Mutating an antibody Fv against an Lrp/AsnC family regulator

The target was an Lrp/AsnC family transcriptional regulator from Paracoccaceae, possibly a single domain of it. All structures and binding outcomes here were computed, and none was measured.

Target sequence: MSHCVFVQLRCRPGTAYRVADAIALKEIHSEMYSTSGEYDLLLKLYIPDDADIGRYINEELLDVPEIERSLTTLTFRTF

Starting Fv: VH: QVQLQQSGPELVRPGVSVKISCKGSGYIFTEEAMHWVKQSHAESLEWIGVIRPWNNRANYNQKFKDKATMTVDISSSTAYLELARLTSEDSAIYYCARKGEHSYTLHYWGQGTLVTVSS VL: DIVMTQTPKFLLVSAGDKVTITCKASQSIKRSLTWYQQKPGQSPKLLIYYASIRNAGVPDRFTGSGYGTDFTFTISTVQAEDLAVYFCQQRRSSTRTFGGGTKVEIK

This is the structural model for those sequences.
């Protein structure tokens, strides 16, 4: 089984689409969108129940150099 | 259920091109990238590249950049791999593959297409 | 490119034996390692991803471990149906690369 989390990314100015291309090649997301506001990208991930969520995100997603900030939103239930 | 159905075996002469196909069904074709993998023999797998149907962009293993061309036809939900200027070294089984929903690694594989380049 | 060195290339074992296969990466791939099984005449089958997470439906006898550059795949009690070639693959870099494979035969 896997757990759904959302991650918002803030990228260096002018790099958001380059970051998106790098993440697309990793293929670790179920959905990814460019967004307006404080963050540039919104990702939906399914993380294995057996994995450490923080470690998984750090190792698989946040190794792209132009990412300046991330916000992870854990989910608890679906309605 | 997700299914990747590849075209049949090809026997071709050196120097020509071949184009093999992979039809995806059981999912929305434009929502998932398609990978291609070469198997020259039982113990040799090589990643050729990935193509994204939603924007028709591809990333290639540098080794195959001058050999392989990946394309898609969205209307038929079919991905294609074209191999140019064939030599005996191109004789192999070629697979298409797609990531799993939650594993994010190649989970769904086509049955493979045998390409034989006769001398 | 990240080179994956897989050992051994061949194992001949008896049913019930423990099988151990090693992959070494030429640079750190952290946990971005996958193990595939390919039975004769079949396409590769995903067994383990993220170094140690079994894919759905994969029996408990298959395990993976490791971090960084050194990874181990184990079949705790091999069965006749486990006759296959096993491959590791890294996906840390944009260009995915496979290990050279390990053919496992059962006496």
């Amino acid at each position: 089984m896997s757990h759904c989390v959302f991650v918002q990314l803030r990228c260096r100015p002018g790099t958001a689409y380059r970051v998106a291309d790098a993440i697309a090649l990793k293929e670790i997301h179920s959905e990814m969108y460019s967004t307006s506001g404080e963050y540039d990208l919104l990702l939906k991930l399914y993380i294995p129940d057996d994995a450490d969520i923080g470690r998984y995100i750090n190792e698989e997603l946040l190794d792209v150099p132009e990412i300046e900030r991330s916000l992870t939103t854990l989910t608890f239930r679906t309605f | 259920q997700v299914q990747l159905q590849q075209s049949g075996p090809e026997l071709v002469r050196p120097g020509v091109s071949v184009k093999i196909s992979c039809k995806g069904s059981g999912y929305i074709f434009t929502e998932e990238a398609m990978h291609w993998v070469k198997q020259s023999h039982a113990e040799s797998l090589e990643w050729i590249g990935v193509i994204r149907p939603w924007n028709n962009r591809a990333n290639y293993n540098q080794k195959f950049k001058d050999k392989a061309t990946m394309t898609v036809d969205i209307s038929s939900s079919t991905a294609y791999l074209e191999l140019a200027r064939l030599t005996s070294e191109d004789s192999a089984i070629y697979y298409c593959a797609r990531k799993g929903e939650h594993s994010y690694t190649l989970h769904y594989w086509g049955q493979g297409t045998l390409v034989t380049v006769s001398s | 490119d990240i080179v994956m060195t897989q050992t051994p290339k061949f194992l001949l074992v008896s049913a019930g034996d423990k099988v151990t296969i090693t992959c070494k990466a030429s640079q750190s791939i952290k946990r971005s390692l996958t193990w595939y099984q390919q039975k004769p005449g079949q396409s590769p089958k995903l067994l383990i991803y993220y170094a140690s997470i079994r894919n759905a439906g994969v029996p408990d006898r298959f395990t993976g471990s490791g971090y960084g550059t050194d990874f181990t795949f184990t079949i705790s009690t091999v069965q006749a149906e486990d006759l296959a070639v096993y491959f590791c693959q890294q996906r840390r870099s944009s260009t995915r690369t496979f290990g050279g494979g390990t053919k496992v035969e059962i006496k």

Numbering is sequential along each chain. H: and L: mark the antibody's heavy and light chains, and unprefixed residues belong to the target.

The starting Fv surrounded the target loop at Glu27, which met H:His35, H:Lys99 and L:Arg96. In the preceding helix, L:Arg91 and L:Arg96 hydrogen-bonded to the backbone, and H:Arg57 paired with Asp21. The light chain also covered Pro48 and an acidic patch of Glu59, Glu60 and Asp63. Each variant was built on and compared with the template, meaning the best design so far.

Variant 1, L:p.Ile53Arg, ranked worse than the starting design. In CDR-L2, isoleucine had rested against Pro48 and Asp50. Arginine kept Pro48 and formed a salt bridge with Asp50, but L:Tyr49 lost Pro48 and H:His102 lost its hydrogen bond to Ser2. The longer side chain may have disturbed the fit more than its charge helped.

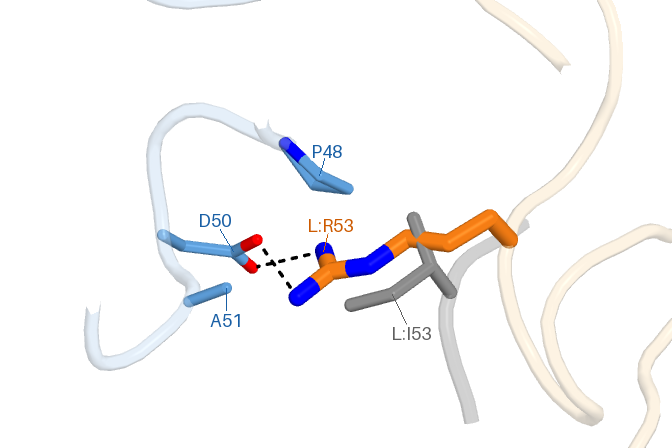
L:p.Ile53Arg beside Pro48, Asp50 and Ala51, with the old side chain gray, the new one orange and target residues blue. In every panel, a dashed line is a polar contact in that particular model; the discussion ignores those that don't recur across predictions.

Variant 2, L:p.Ser94Tyr, scored level with the template. Both side chains at this CDR-L3 position lay against Leu25, and the aromatic ring found no additional partner. Serine stayed.

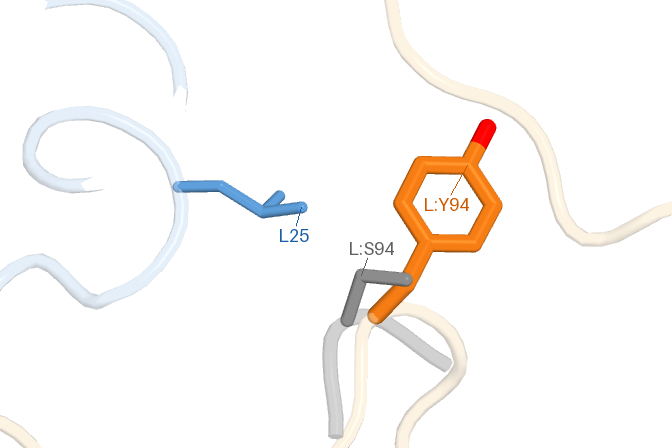
L:p.Ser94Tyr beside target Leu25.

With variant 3, L:p.Tyr50Leu, the modelled interaction was essentially unchanged. The CDR-L2 tyrosine had contacted Ala51, Tyr56 and Glu60 and hydrogen-bonded to Glu59. Leucine touched Pro48 and Tyr56, while framework L:Tyr67 took up a hydrogen bond to Glu59, perhaps compensating for the missing hydroxyl. The mutation was not kept.

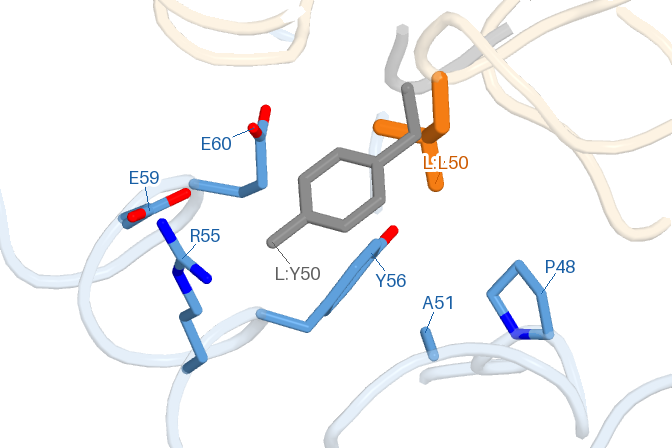
L:p.Tyr50Leu among target Pro48, Ala51, Tyr56, Glu59 and Glu60.

Variant 4, H:p.Trp54Tyr/L:p.Ile53Thr, ranked better and became the template. Neither aromatic residue at H:54, in CDR-H2, made steady target contact. The smaller L:Thr53 stayed on Pro48 but no longer pressed against Asp50. Elsewhere, L:Tyr67 engaged Arg55 and Glu59, while L:Arg31 lost its packing with the former and its salt bridge to the latter. The light chain seemed to have resettled, but the gain could not be assigned to either mutation alone.

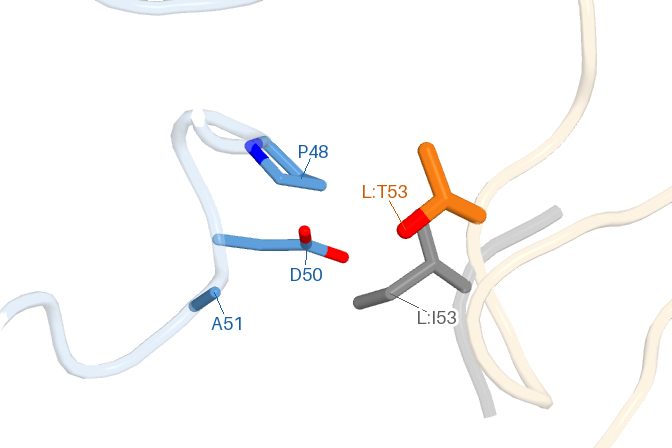
L:p.Ile53Thr beside target Pro48, Asp50 and Ala51.

Variant 5, L:p.Ser32Asn/L:p.Ser94His, was a poorer predicted binder. In CDR-L1, L:Ser32 had hydrogen-bonded to Glu60, which asparagine only grazed. L:His94 failed to hold Leu25, and L:Tyr67 lost its packing. Either mutation could have been responsible, although the tolerated tyrosine argued against size alone being the problem at L:94.

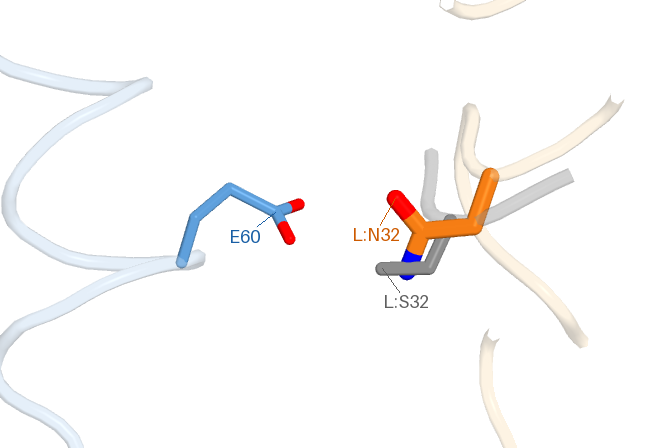
L:p.Ser32Asn beside target Glu60.

Variant 6, L:p.Thr53Val, ranked about the same, so threonine remained. Valine, similar in shape but without a hydroxyl, also sat against Pro48. This suggested that compact shape mattered more here than polarity.

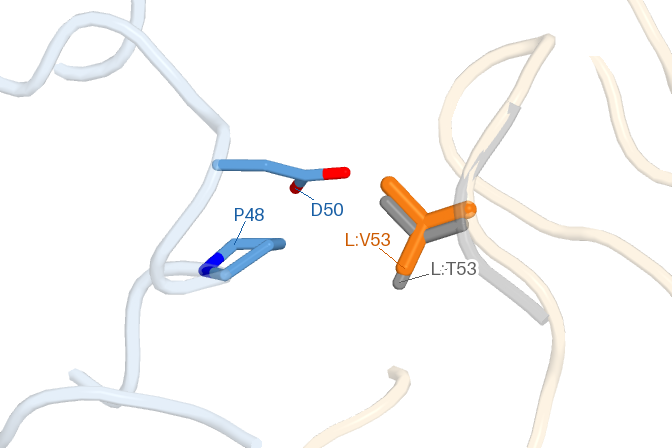
L:p.Thr53Val beside target Pro48 and Asp50.

In variant 7, H:p.Lys99Arg, the modelled interaction got stronger, and the mutation was carried forward. The CDR-H3 lysine had simply lain against Glu27. Arginine preserved that contact and added a salt bridge to it, along with hydrogen bonds to the backbone of Glu27 and His29. Since the charge was unchanged, the benefit probably came from the broad guanidinium group, which can donate hydrogen bonds in several directions.

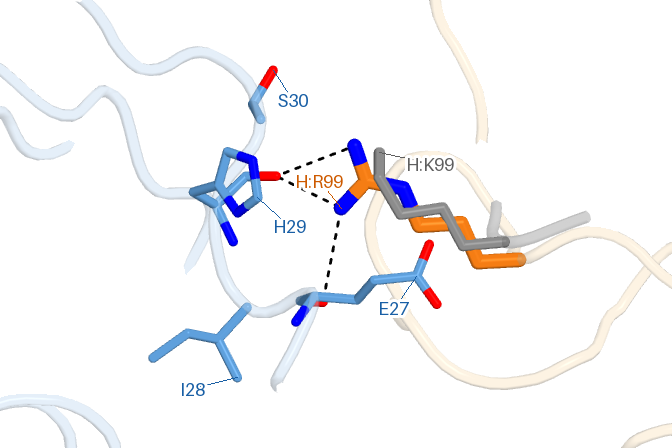
H:p.Lys99Arg beside target Glu27, Ile28, His29 and Ser30.

Variant 8, H:p.Asn59Val, left the ranking much as it was and was set aside. This CDR-H2 position touched Leu25 with either residue. Giving the target leucine a more hydrophobic neighbour brought no evident advantage, even with a new salt bridge from L:Arg92 to Glu60.

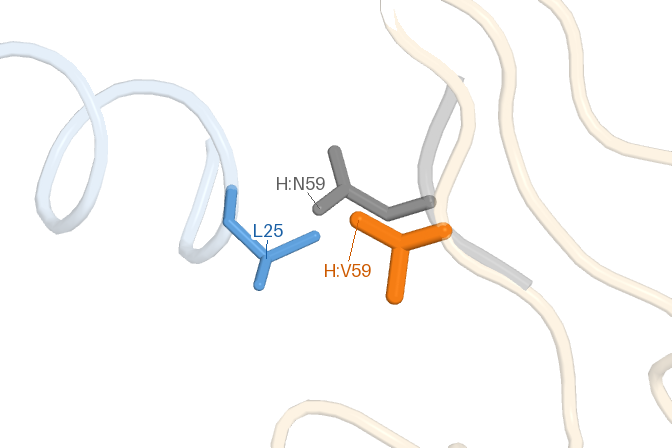
H:p.Asn59Val beside target Leu25.

Variant 9, H:p.Arg99Ser/L:p.Ser52Asn, scored far below the template. H:Ser99 hydrogen-bonded to Glu27 but lacked arginine's salt bridge, packing and backbone bonds, and L:Arg96 also lost its bridge to Glu27. Position L:52, in CDR-L2, hardly reached Asp50 before or after. Removing the arginine was the likelier cause, though it was not tested separately.

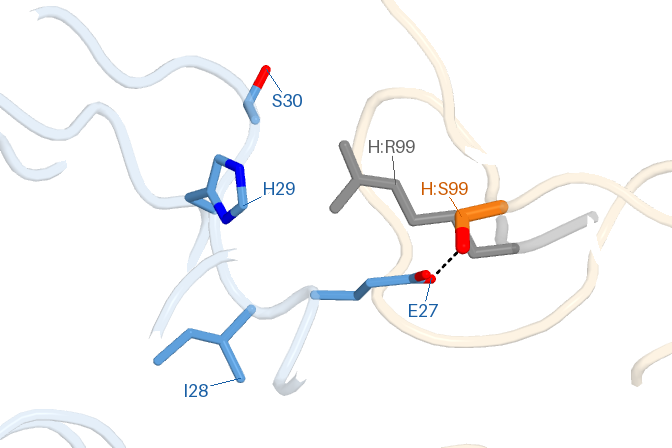
H:p.Arg99Ser beside target Glu27, Ile28, His29 and Ser30.

Variant 10, L:p.Tyr49His, was a comparable predicted binder and was not adopted. In this template the framework tyrosine only brushed Pro48, as did histidine, so there was apparently little to gain or lose.

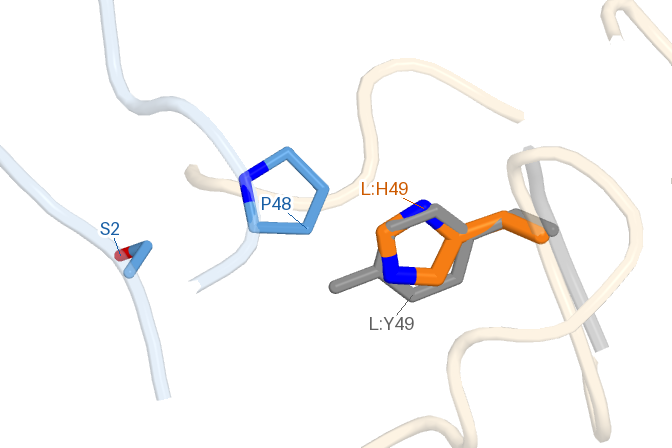
L:p.Tyr49His with target Ser2 and Pro48.

Variant 11, H:p.Arg52Trp, made no clear difference to the ranking, and arginine stayed. Tryptophan turned a marginal CDR-H2 contact into packing against Ala24 and Leu25. The contacts did not explain why the added coverage went unrewarded.

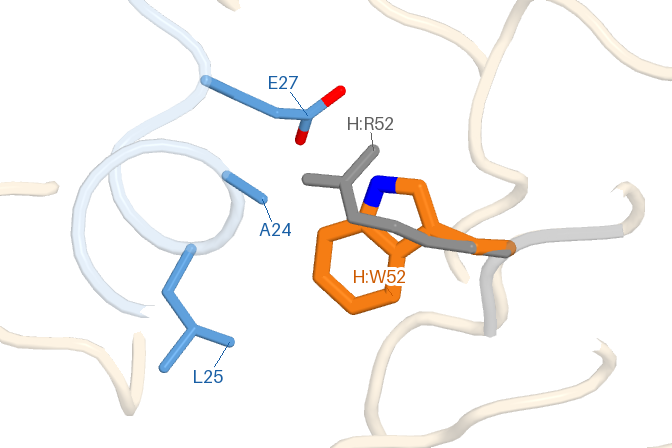
H:p.Arg52Trp beside target Ala24, Leu25 and Glu27.

Variant 12, L:p.Lys30Arg, weakened the modelled interaction. The CDR-L1 lysine had leaned on Glu59. Arginine did too, adding a hydrogen bond to that residue's backbone and a salt bridge with Asp63. These seemingly favorable contacts left the decline unexplained.

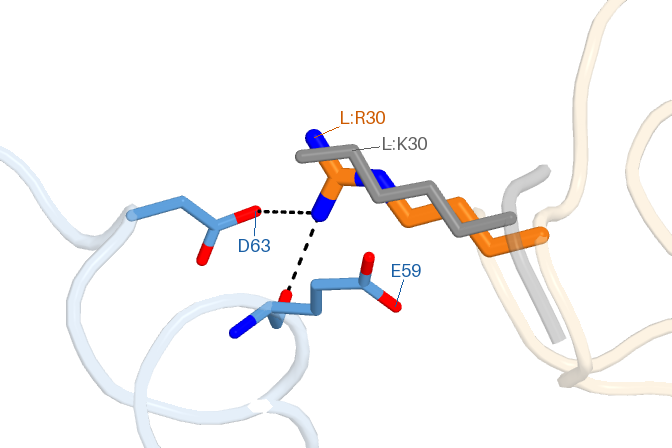
L:p.Lys30Arg beside target Glu59 and Asp63.

Variant 13, L:p.Arg91Asp, ranked far worse. The CDR-L3 arginine had hydrogen-bonded to the backbone of Lys26 and Glu27, whereas aspartate made no lasting target contact. A short carboxylate cannot replace a long hydrogen-bond donor, and its negative charge was probably unwelcome near Glu27 as well.

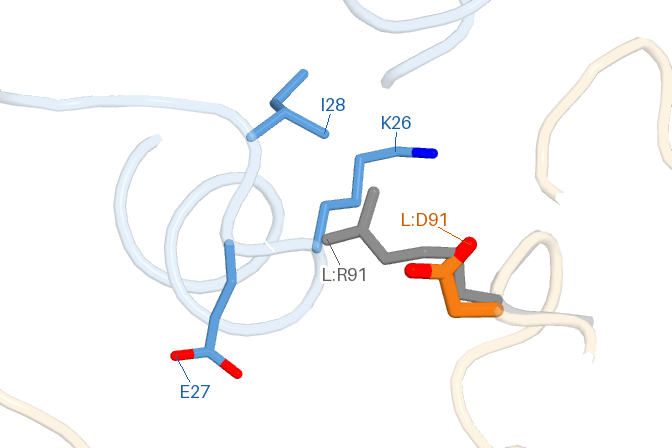
L:p.Arg91Asp beside target Lys26, Glu27 and Ile28.

Variant 14, H:p.Ala33Pro, scored above the template and replaced it. The CDR-H1 alanine had scarcely reached Glu27, while proline's ring settled against it. H:Tyr104 gained a hydrogen bond to Ser30, L:Arg92 paired with Glu60, and H:Glu32 no longer sat close to the like-charged Glu27. A snugger fit and less repulsion plausibly outweighed the loss of H:Arg99's salt bridge and backbone bond to Glu27.

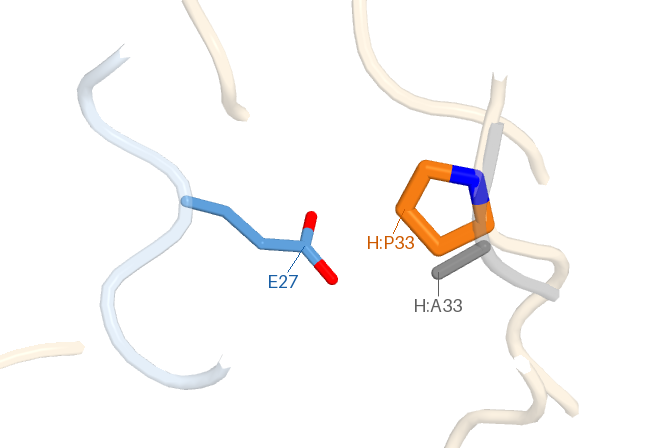
H:p.Ala33Pro beside target Glu27.

Variant 15, H:p.Pro33Lys, was a far poorer predicted binder. Lysine gave up the packing on Glu27 and, instead of pairing with that carboxylate, reached the backbone of Ala24. L:Arg96 regained its Glu27 salt bridge without rescuing the variant. The position appeared to suit a compact residue better than a long, charged one.

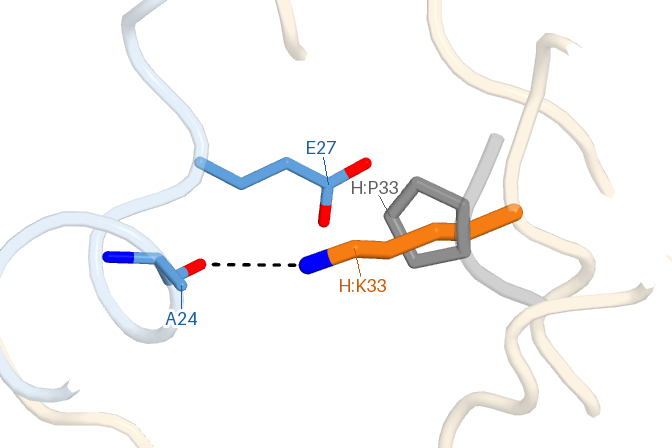
H:p.Pro33Lys beside target Ala24 and Glu27.

With variant 16, H:p.His35Arg/H:p.Arg99Gln, the modelled interaction got much weaker. In CDR-H1, H:Arg35 replaced histidine's hydrogen bond to Glu27 with a salt bridge, and L:Arg91 and L:Arg96 bridged to the same glutamate. However, H:Gln99 only skimmed Glu27 and His29, H:Pro33 lost its packing, and H:Tyr104 lost a hydrogen bond to Ser30. Extra charge pairing apparently could not replace the close fit around this loop, though the two mutations' effects were not separable.

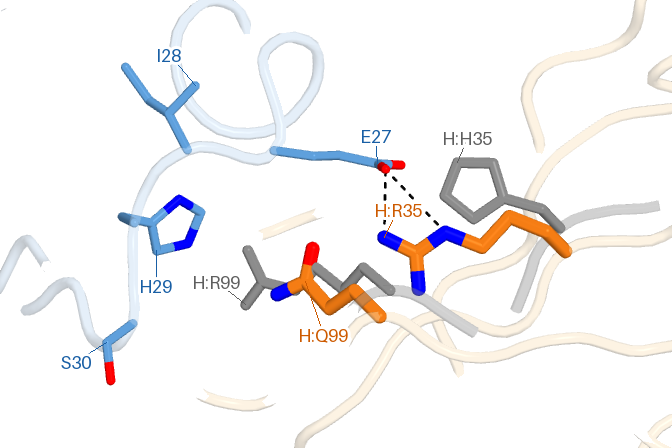
H:p.His35Arg/H:p.Arg99Gln beside target Glu27, Ile28, His29 and Ser30.

Variant 17, H:p.His102Glu/H:p.His107Leu, scored below the template. Both positions lay in CDR-H3. H:Glu102 retained histidine's hydrogen bond to Ser2 and contact with Tyr46, while H:107 had no steady target contact in either form. The losses lay elsewhere: H:Tyr104 gave up a hydrogen bond to Ser30 and packing against Tyr46, and L:Thr53 lost a hydrogen bond it had by then formed with Asp50. Either mutation might have shifted the loop.

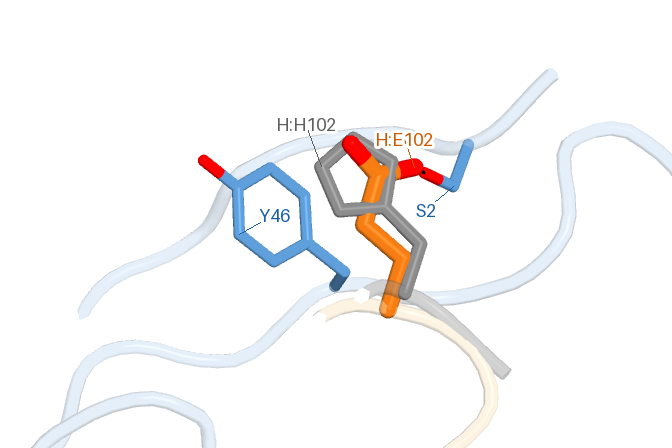
H:p.His102Glu beside target Ser2 and Tyr46.

The best design overall was variant 14, carrying H:p.Ala33Pro/H:p.Trp54Tyr/H:p.Lys99Arg/L:p.Ile53Thr. It ranked far better than the starting Fv, and its interface was predicted with confidence.

Final Fv: VH: QVQLQQSGPELVRPGVSVKISCKGSGYIFTEEPMHWVKQSHAESLEWIGVIRPYNNRANYNQKFKDKATMTVDISSSTAYLELARLTSEDSAIYYCARRGEHSYTLHYWGQGTLVTVSS VL: DIVMTQTPKFLLVSAGDKVTITCKASQSIKRSLTWYQQKPGQSPKLLIYYASTRNAGVPDRFTGSGYGTDFTFTISTVQAEDLAVYFCQQRRSSTRTFGGGTKVEIK

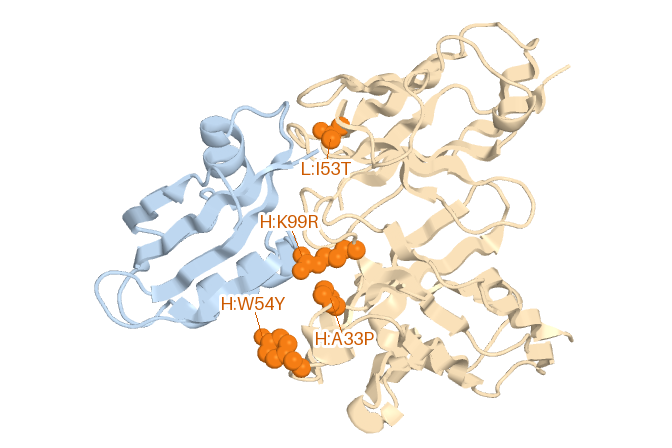
The final complex, with the target pale blue, the Fv pale orange and the side chains that differ from the start as orange spheres.

Above all, the predictions favored a close, hydrogen-bonded fit around target Lys26 to Ser30. They preferred arginine at H:99 and L:91, where it reached the target backbone, and a compact proline at H:33 against Glu27. In the best design H:His35 also bonded to Glu27, and the aromatic H:Tyr104, never itself mutated, lay along Glu27 to Ser30 and Tyr46.

Near Pro48, threonine and valine served equally at L:53, whereas arginine had ranked below the original isoleucine. The acidic patch was met by L:Lys30, L:Ser32, L:Tyr50, L:Tyr67 and L:Arg92, with lysine preferred to arginine at L:30. Larger or more hydrophobic residues around Leu25 brought no predicted gain on their own.

The predictions argued most strongly against an acid at L:91, lysine at H:33, and the paired mutations that removed H:Arg99. New salt bridges were a poor guide, since several appeared in variants that ranked worse. The favored binder instead combined compact packing at Glu27 with long hydrogen-bond donors to the backbone around it.